The target was UPF0235 protein OM076_24185 from Solirubrobacterales: MTDVSVRLQPRARRDEVVGERAGAIVIRVTAPPVDGKANAALCALVARAAGVPPSRVSVVRGQTSRDKVVRVEGVDEELLKKALLSQSSN

The starting nanobody, numbered sequentially along its chain, was: QVQLAESGGGLVQPGGSLRLSCSASGGISRINTMGWYRQAPGKQRELVASILILVGDVTNYADSVKGRFTISRDNVEKRVYLEMNNLKPEDTAVYYCNAFKGLRDYWGQGTQVTVSS

The two are predicted to dock like this:
């Protein structure tokens, strides 16, 4: 199991992995921060980037906060961070 | 835009084998992930196998196919294969090649795999 710190920015114009800042990966999603929609969008994005089924990805801390911890089964931390950051346009 | 073309589907008896192939063309630089999904009638499309290209060809498999299916790639033509062994009726589905690039999914048109006596 691997935990990654994420700063989530909901209601964005597009989904985007912005980069890493202060030990957290900054991620934008178009979904609004209501009824768990932004959290679901975040988990789907992380699953796609890591190449794992969505069932292996969950928010384990910060369900109602911009600052979250996302847990991913079956991917080590270094690989997960590289996979996410390779999605950055910069 | 990434264009994907699948081949290799067909009808096979239980216990049999098939090899699916997918070729990618167009804007193929910096594809993060390629993989195979499948969709049986009345079910949601599900991940079968994936290979993370940009980070060292790391593979992942759905639990239901682990040990029976193998994903691999040929870097020369940006081609991905799915070797399917010991096929079961539950594996019957349309199989789709997928590429993930720039936080977008690209899909092939699908190839039918039918496992039946």
């Amino acid at each position: 199991m691997t935990d990654v710190s994420v700063r989530l920015q909901p209601r964005a114009r597009r989904d985007e992995v912005v980069g890493e800042r202060a030990g957290a990966i900054v991620i934008r999603v178009t979904a609004p921060p209501v009824d768990g929609k932004a959290n679901a969008a975040l988990c789907a994005l992380v699953a796609r980037a890591a190449g794992v089924p969505p069932s292996r990805v969950s928010v384990v801390r910060g369900q109602t906060s911009r600052d979250k911890v996302v847990r991913v089964e079956g991917v080590d931390e270094e690989l997960l961070k590289k996979a996410l950051l390779s999605q950055s346009s910069n | 835009q990434v264009q994907l073309a699948e081949s290799g589907g067909g009808l096979v008896q239980p216990g049999g084998s098939l090899r699916l192939s997918c070729s990618a063309s167009g804007g193929i630089s910096r594809i993060n992930t390629m993989g195979w999904y499948r969709q049986a009638p009345g079910k949601q499309r599900e991940l079968v196998a994936s290979i993370l290209i940009l980070v060292g060809d790391v593979t992942n498999y759905a639990d239901s196919v682990k040990g029976r299916f193998t994903i691999s790639r040929d870097n020369v033509e940006k081609r991905v294969y799915l070797e399917m062994n010991n096929l079961k009726p539950e594996d019957t589905a349309v199989y789709y090649c997928n590429a993930f690039k720039g936080l977008r999914d690209y899909w092939g048109q699908g190839t039918q795999v039918t496992v039946s006596s």

All structures and outcomes below were predicted by models, and none was tested experimentally.

Relative to the starting design, substituting the binder's Val58 to Ala and Asp105 to Glu gave a far poorer predicted binder. Val58 in CDR2 had rested against target Leu79, and Asp105 in CDR3 had formed a salt bridge with target Arg48. Glutamate kept the charge and alanine offered less nonpolar surface, but the variant could not be placed reliably on the target.

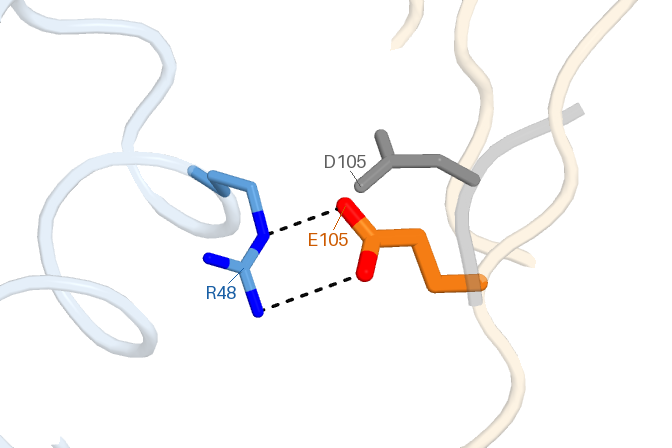
Asp105 to Glu near target Arg48, with the old side chain gray, the new one orange and target residues blue. Each close-up shows one of several predicted models, with close polar atoms joined by dashes; the discussion ignores those that don't recur across predictions.

The variant with Gly102 to Lys and Leu103 to Pro greatly underperformed the current lead, still the starting design, in predicted binding. Its binding mode was unresolved. Leu103 in CDR3 had nestled among target Asp15, Glu16, Val17 and Leu45 and made a backbone hydrogen bond to target Gln87. Proline, which lacks a backbone NH, may have disrupted this arrangement.

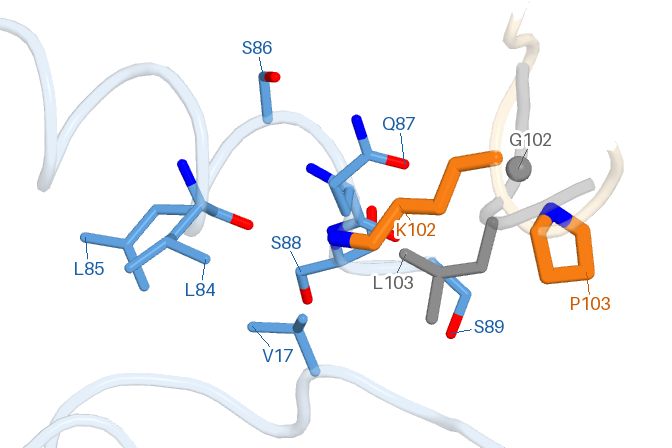
Leu103 to Pro and Gly102 to Lys, overlaid on the earlier pose near target Val17 and Gln87.

Phe100 to Trp with Leu103 to Ile pushed predicted binding sharply downward. Phe100 in CDR3 had lain against target Arg48, Ala49 and Gln87. No dependable complex emerged, perhaps because the larger ring or the reshaped aliphatic side chain fitted poorly.

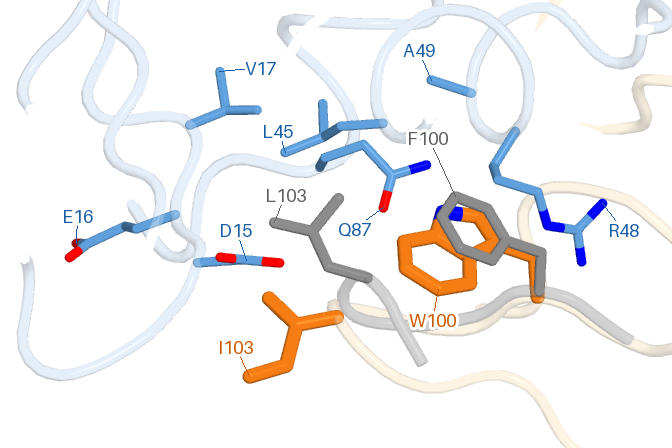
Leu103 to Ile and Phe100 to Trp, overlaid on the earlier pose near target Val17, Leu45 and Arg48.

Judged against the current lead, Asn32 to Asp with Leu52 to Arg conferred greatly diminished modelled binding. Asn32 in CDR1 had hydrogen-bonded to target Ser86 and Gln87, while Leu52 in CDR2 had covered target Ala50 and Leu79. The variant's placement was uncertain, plausibly because a charge suited that nonpolar patch badly.

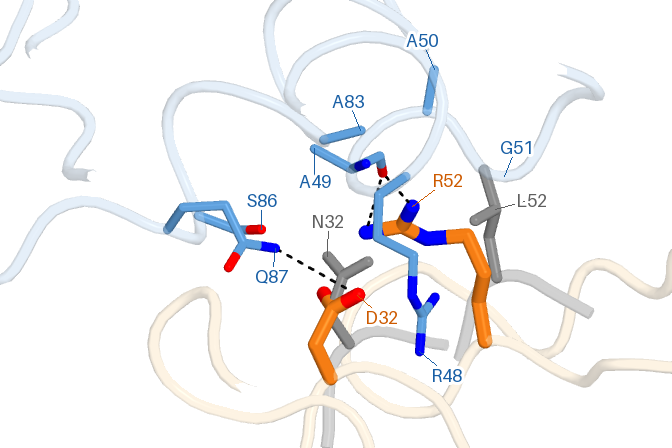
Leu52 to Arg and Asn32 to Asp near target Ala50, Ser86 and Gln87.

As a result of Leu52 to Asp and Val55 to Thr, predicted affinity decreased steeply. Both CDR2 residues had touched target Leu79, and Val55 had also met target Lys82. The replacements brought polar groups to largely hydrophobic contacts, which may explain why no credible complex formed.

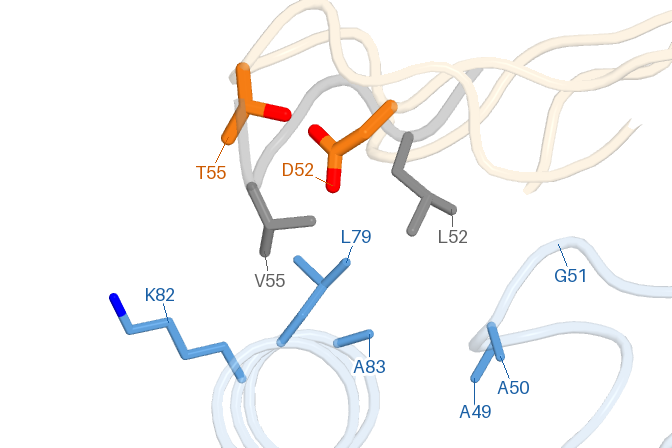
Leu52 to Asp and Val55 to Thr, overlaid on the earlier pose near target Ala50, Leu79 and Lys82.

Asn32 to Met with Leu52 to Ile was expected to leave the binder less able to bind. Met32 traded the asparagine's hydrogen bonds for packing against target Ala49, Ala83 and Gln87, and Ile52 kept target Ala50 but lost Leu79. The binder's Leu103 also lost its backbone bond to target Gln87. New hydrogen bonds from CDR1 apparently did not compensate.

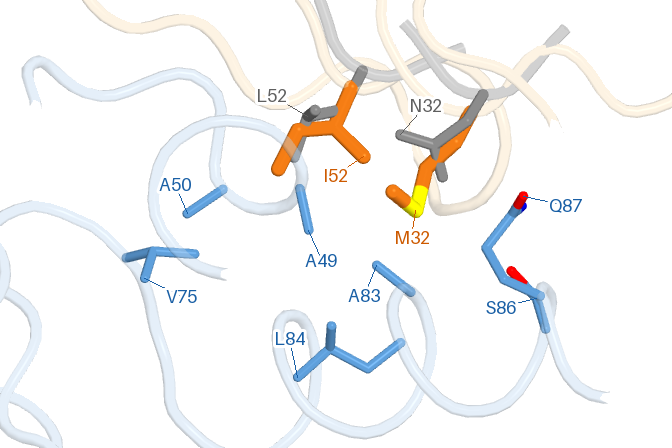
Asn32 to Met and Leu52 to Ile near target Ala50, Ala83 and Gln87.

Relative to the current lead, Leu54 to Ala with Gly102 to Arg made a better predicted binder, and both were carried forward. CDR2 position 54 only grazed target Ser86 before and after. Gly102 had scarcely reached target Gln87, whereas Arg102 made a backbone hydrogen bond to it. The binder's Asn32 exchanged its bond to target Gln87 for one to the Ser86 backbone. Firmer anchoring of CDR3 may have helped, although neither substitution was tested alone.

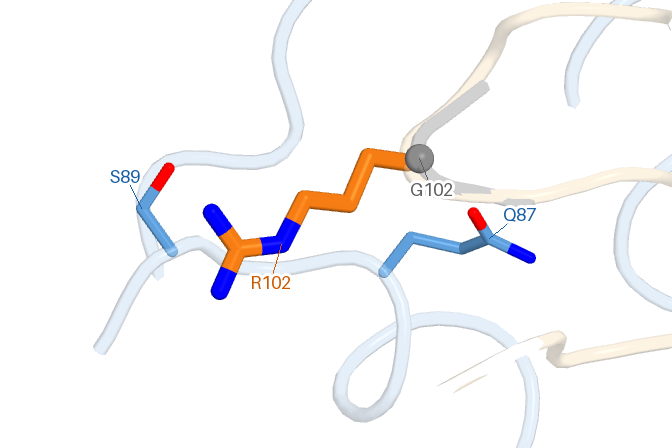
Gly102 to Arg near target Gln87 and Ser89.

The variant with Asn32 to Tyr and Leu52 to Asp fell far short of the new lead in computed binding and had no trustworthy placement. A bulky ring replaced the amide that had bonded to target Ser86, and a carboxylate again replaced the leucine beside target Ala50. Either could have been responsible.

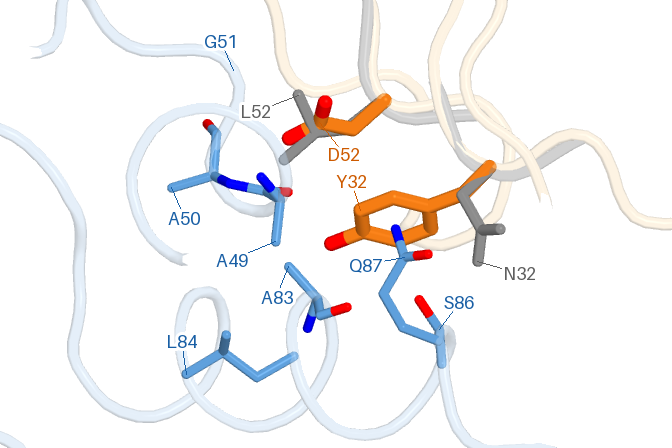
Asn32 to Tyr and Leu52 to Asp, overlaid on the earlier pose near target Ala50, Ser86 and Gln87.

Thr33 to Asp with Val55 to Ser drove predicted binding far downward. Thr33 in CDR1 had only brushed target Arg48 and Ala49, while serine removed the valine's nonpolar surface from target Leu79 and Lys82. Despite the acid introduced near the target's arginine, the complex remained undefined.

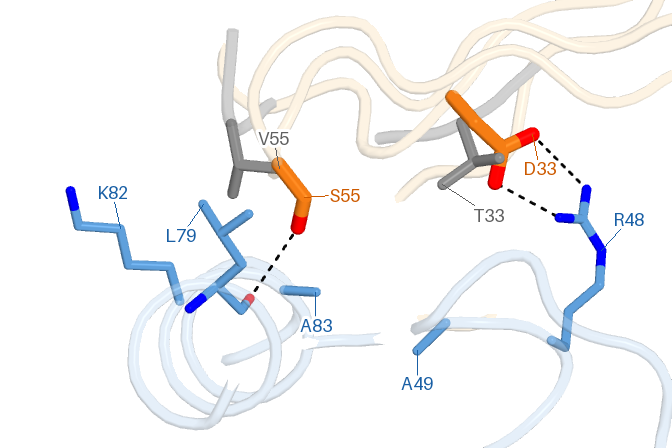
Val55 to Ser and Thr33 to Asp near target Arg48, Ala49, Leu79 and Lys82.

Judged against the current lead, Asn32 to Gln with Val55 to Glu diminished modelled binding. Gln32 still bonded to target Ser86, though no longer to its backbone. Glu55 formed a salt bridge with target Lys82 but gave up Leu79, suggesting that an exposed ion pair did not repay the lost contacts.

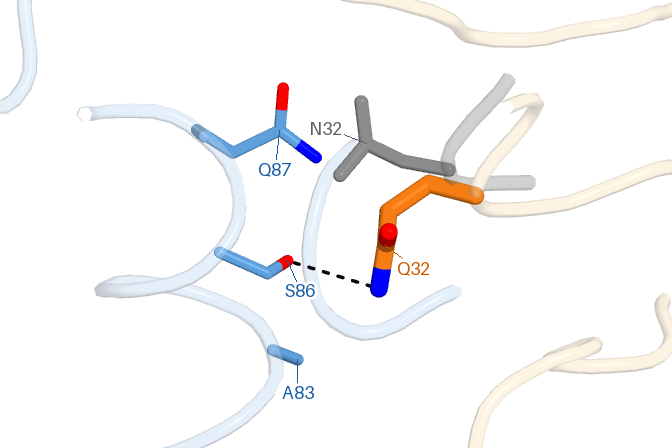
Asn32 to Gln near target Ala83, Ser86 and Gln87.

With Ser50 to His and Asp105 to Ser, predicted affinity increased, and this variant became the current lead. His50 in CDR2 stayed against target Gly51 without the serine's hydrogen bond, and Ser105 gave up the salt bridge to target Arg48. The binder's Arg30 gained a bond to the target Ser88 backbone, while its Leu47 left target Val52 and Pro53. These contacts did not readily explain the gain.

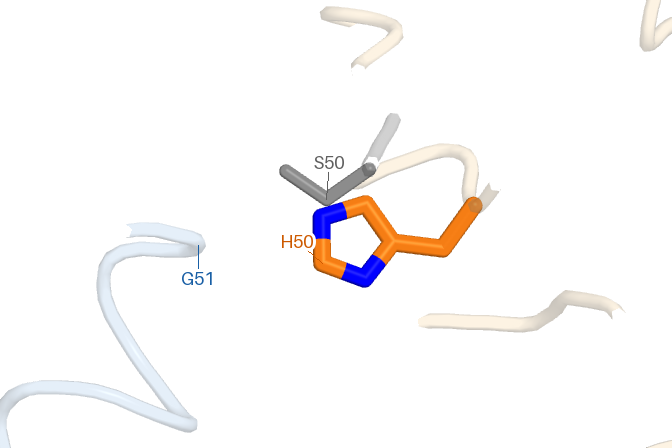
Ser50 to His beside target Gly51.

Leu103 to Ile with Ser105 to Phe was predicted to leave the binder far less able to bind. Isoleucine again altered the side chain lodged by target Val17 and Leu45, and a large ring replaced the serine near target Arg48. The model could not settle on a complex, so the cause remained unclear.

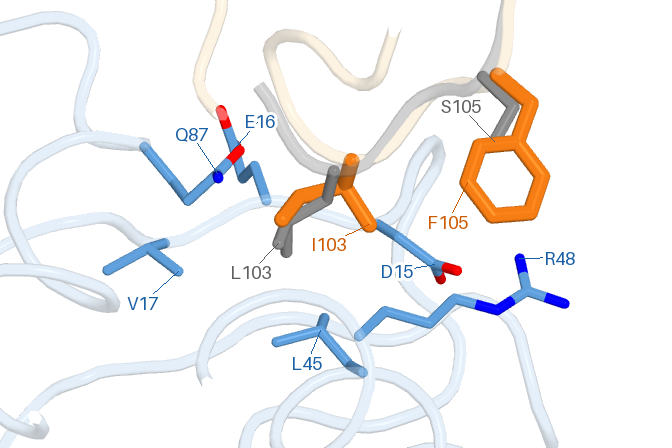
Leu103 to Ile and Ser105 to Phe near target Val17, Leu45 and Arg48.

Relative to the current lead, Leu52 to Trp with Arg102 to Leu produced a much poorer predicted binder, with no reliable binding mode. Tryptophan may have been too large for the leucine's place against target Ala50 and Gly51. Leu102 also replaced an arginine that had bonded to target Gln87 and lain along Ser89.

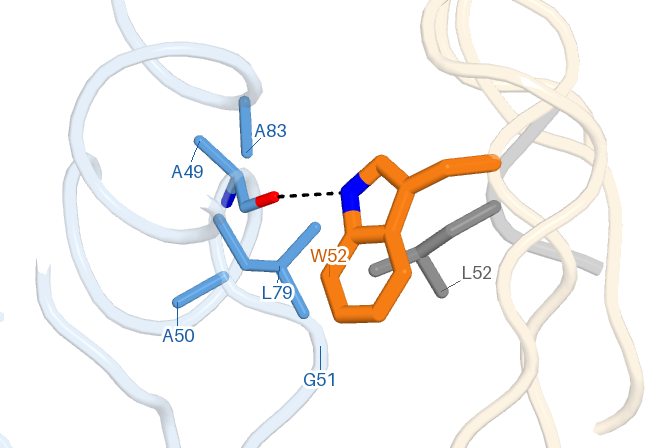
Leu52 to Trp near target Ala50, Gly51 and Leu79.

The variant with Arg30 to Ile and Phe100 to Leu trailed the current lead by a wide margin in predicted binding. Arg30 in CDR1 had hydrogen-bonded to the backbone of target Ser88 and Asn90, whereas Ile30 made no lasting contact. Leu100 retained target Arg48 but lost Ala49 and Gln87, consistent with a smaller side chain failing to span the site.

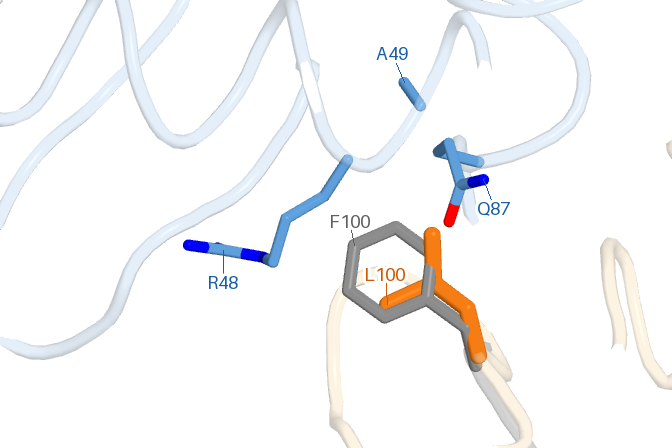
Phe100 to Leu near target Arg48, Ala49 and Gln87.

Leu52 to Ser with Phe100 to Met pushed computed binding strongly downward. The binder shifted on the target, with Ser52 bonding to the target Ala50 backbone and Val55 leaving target Lys82 and Ala83. Like leucine, Met100 reached only target Arg48, again suggesting a need for the phenyl ring.

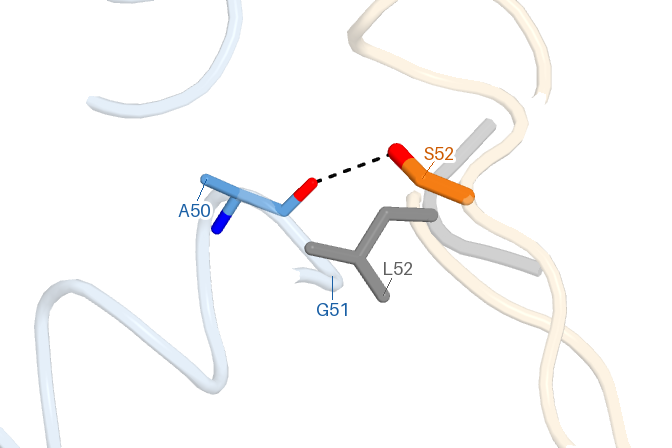
Leu52 to Ser near target Ala50 and Gly51, with the old binder overlaid on the new pose.

Judged against the current lead, Asn32 to Pro with His50 to Ser conferred greatly improved predicted binding, and both were kept. Pro32 sat against target Ser86 and Gln87 without the asparagine's hydrogen bonds, and its ring may have stiffened CDR1. Restoring Ser50 recovered the bond to the target Gly51 backbone. The binder's Leu47 returned to target Val52 and Pro53, and its Thr33 bonded to the target Ala49 backbone. The step did not separate the two contributions.

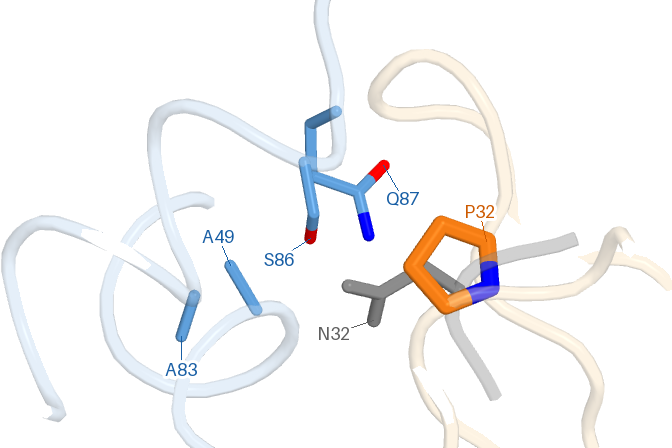
Asn32 to Pro near target Ala49, Ser86 and Gln87.

After Leu52 to Gly and Leu103 to Val, predicted affinity roughly held, and the current lead was retained. Val103 preserved the leucine's contacts, so branching near the backbone could not alone explain the Ile103 results. Gly52 lost target Ala50 and Leu79, while the binder's Val55 gained target Ala83. Removing the side chain at position 52 thus appeared tolerable in this background.

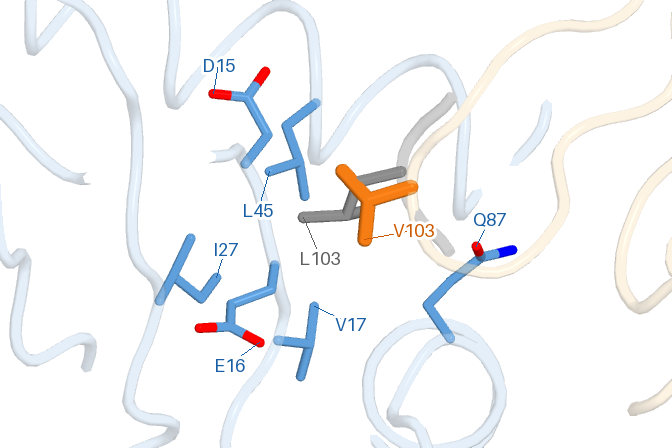
Leu103 to Val near target Val17, Leu45 and Gln87.

The best design overall carried Asn32 to Pro, Leu54 to Ala, Gly102 to Arg and Asp105 to Ser. It was predicted to bind far better than the start, through a confidently modelled interface. Its sequence was: QVQLAESGGGLVQPGGSLRLSCSASGGISRIPTMGWYRQAPGKQRELVASILIAVGDVTNYADSVKGRFTISRDNVEKRVYLEMNNLKPEDTAVYYCNAFKRLRSYWGQGTQVTVSS

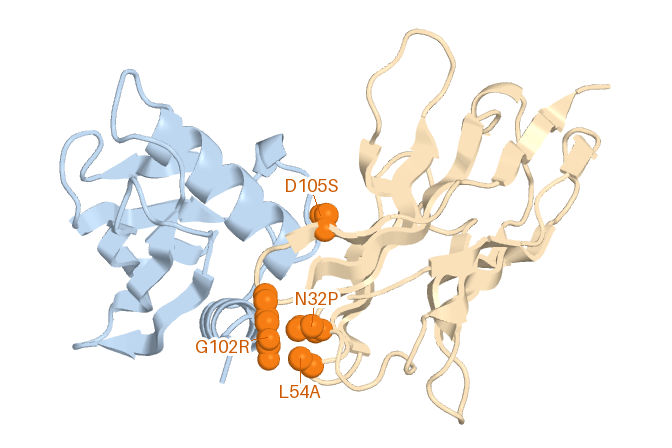
The final complex, with the target pale blue, the binder pale orange and side chains differing from the start as orange spheres.

The predictions favored a binder that combined nonpolar packing with backbone hydrogen bonds. In CDR3, they favored Phe100 across target Leu45, Arg48, Ala49 and Gln87, leucine or valine at 103 by target Val17 and Leu45, and Arg102 along target Gln87 and Ser89. Ser105 sufficed to hydrogen-bond to target Arg48 without a salt bridge. In CDR1 and CDR2, they favored compact Pro32 against target Ser86 and Gln87, Thr33 and Ser50 bonding to the backbone of target Ala49 and Gly51, and hydrophobic Val55 and Val58 on target Leu79. Framework Leu47 covered target Val52 and Pro53.

Binder position 52 accepted leucine or glycine, but variants with charged, polar or larger residues there, or isoleucine, fared worse. Also disfavored were polar residues at 55, replacements for Phe100, proline or isoleucine at 103, and acidic or longer side chains at 32. Because every step paired two substitutions, these preferences remained inferences.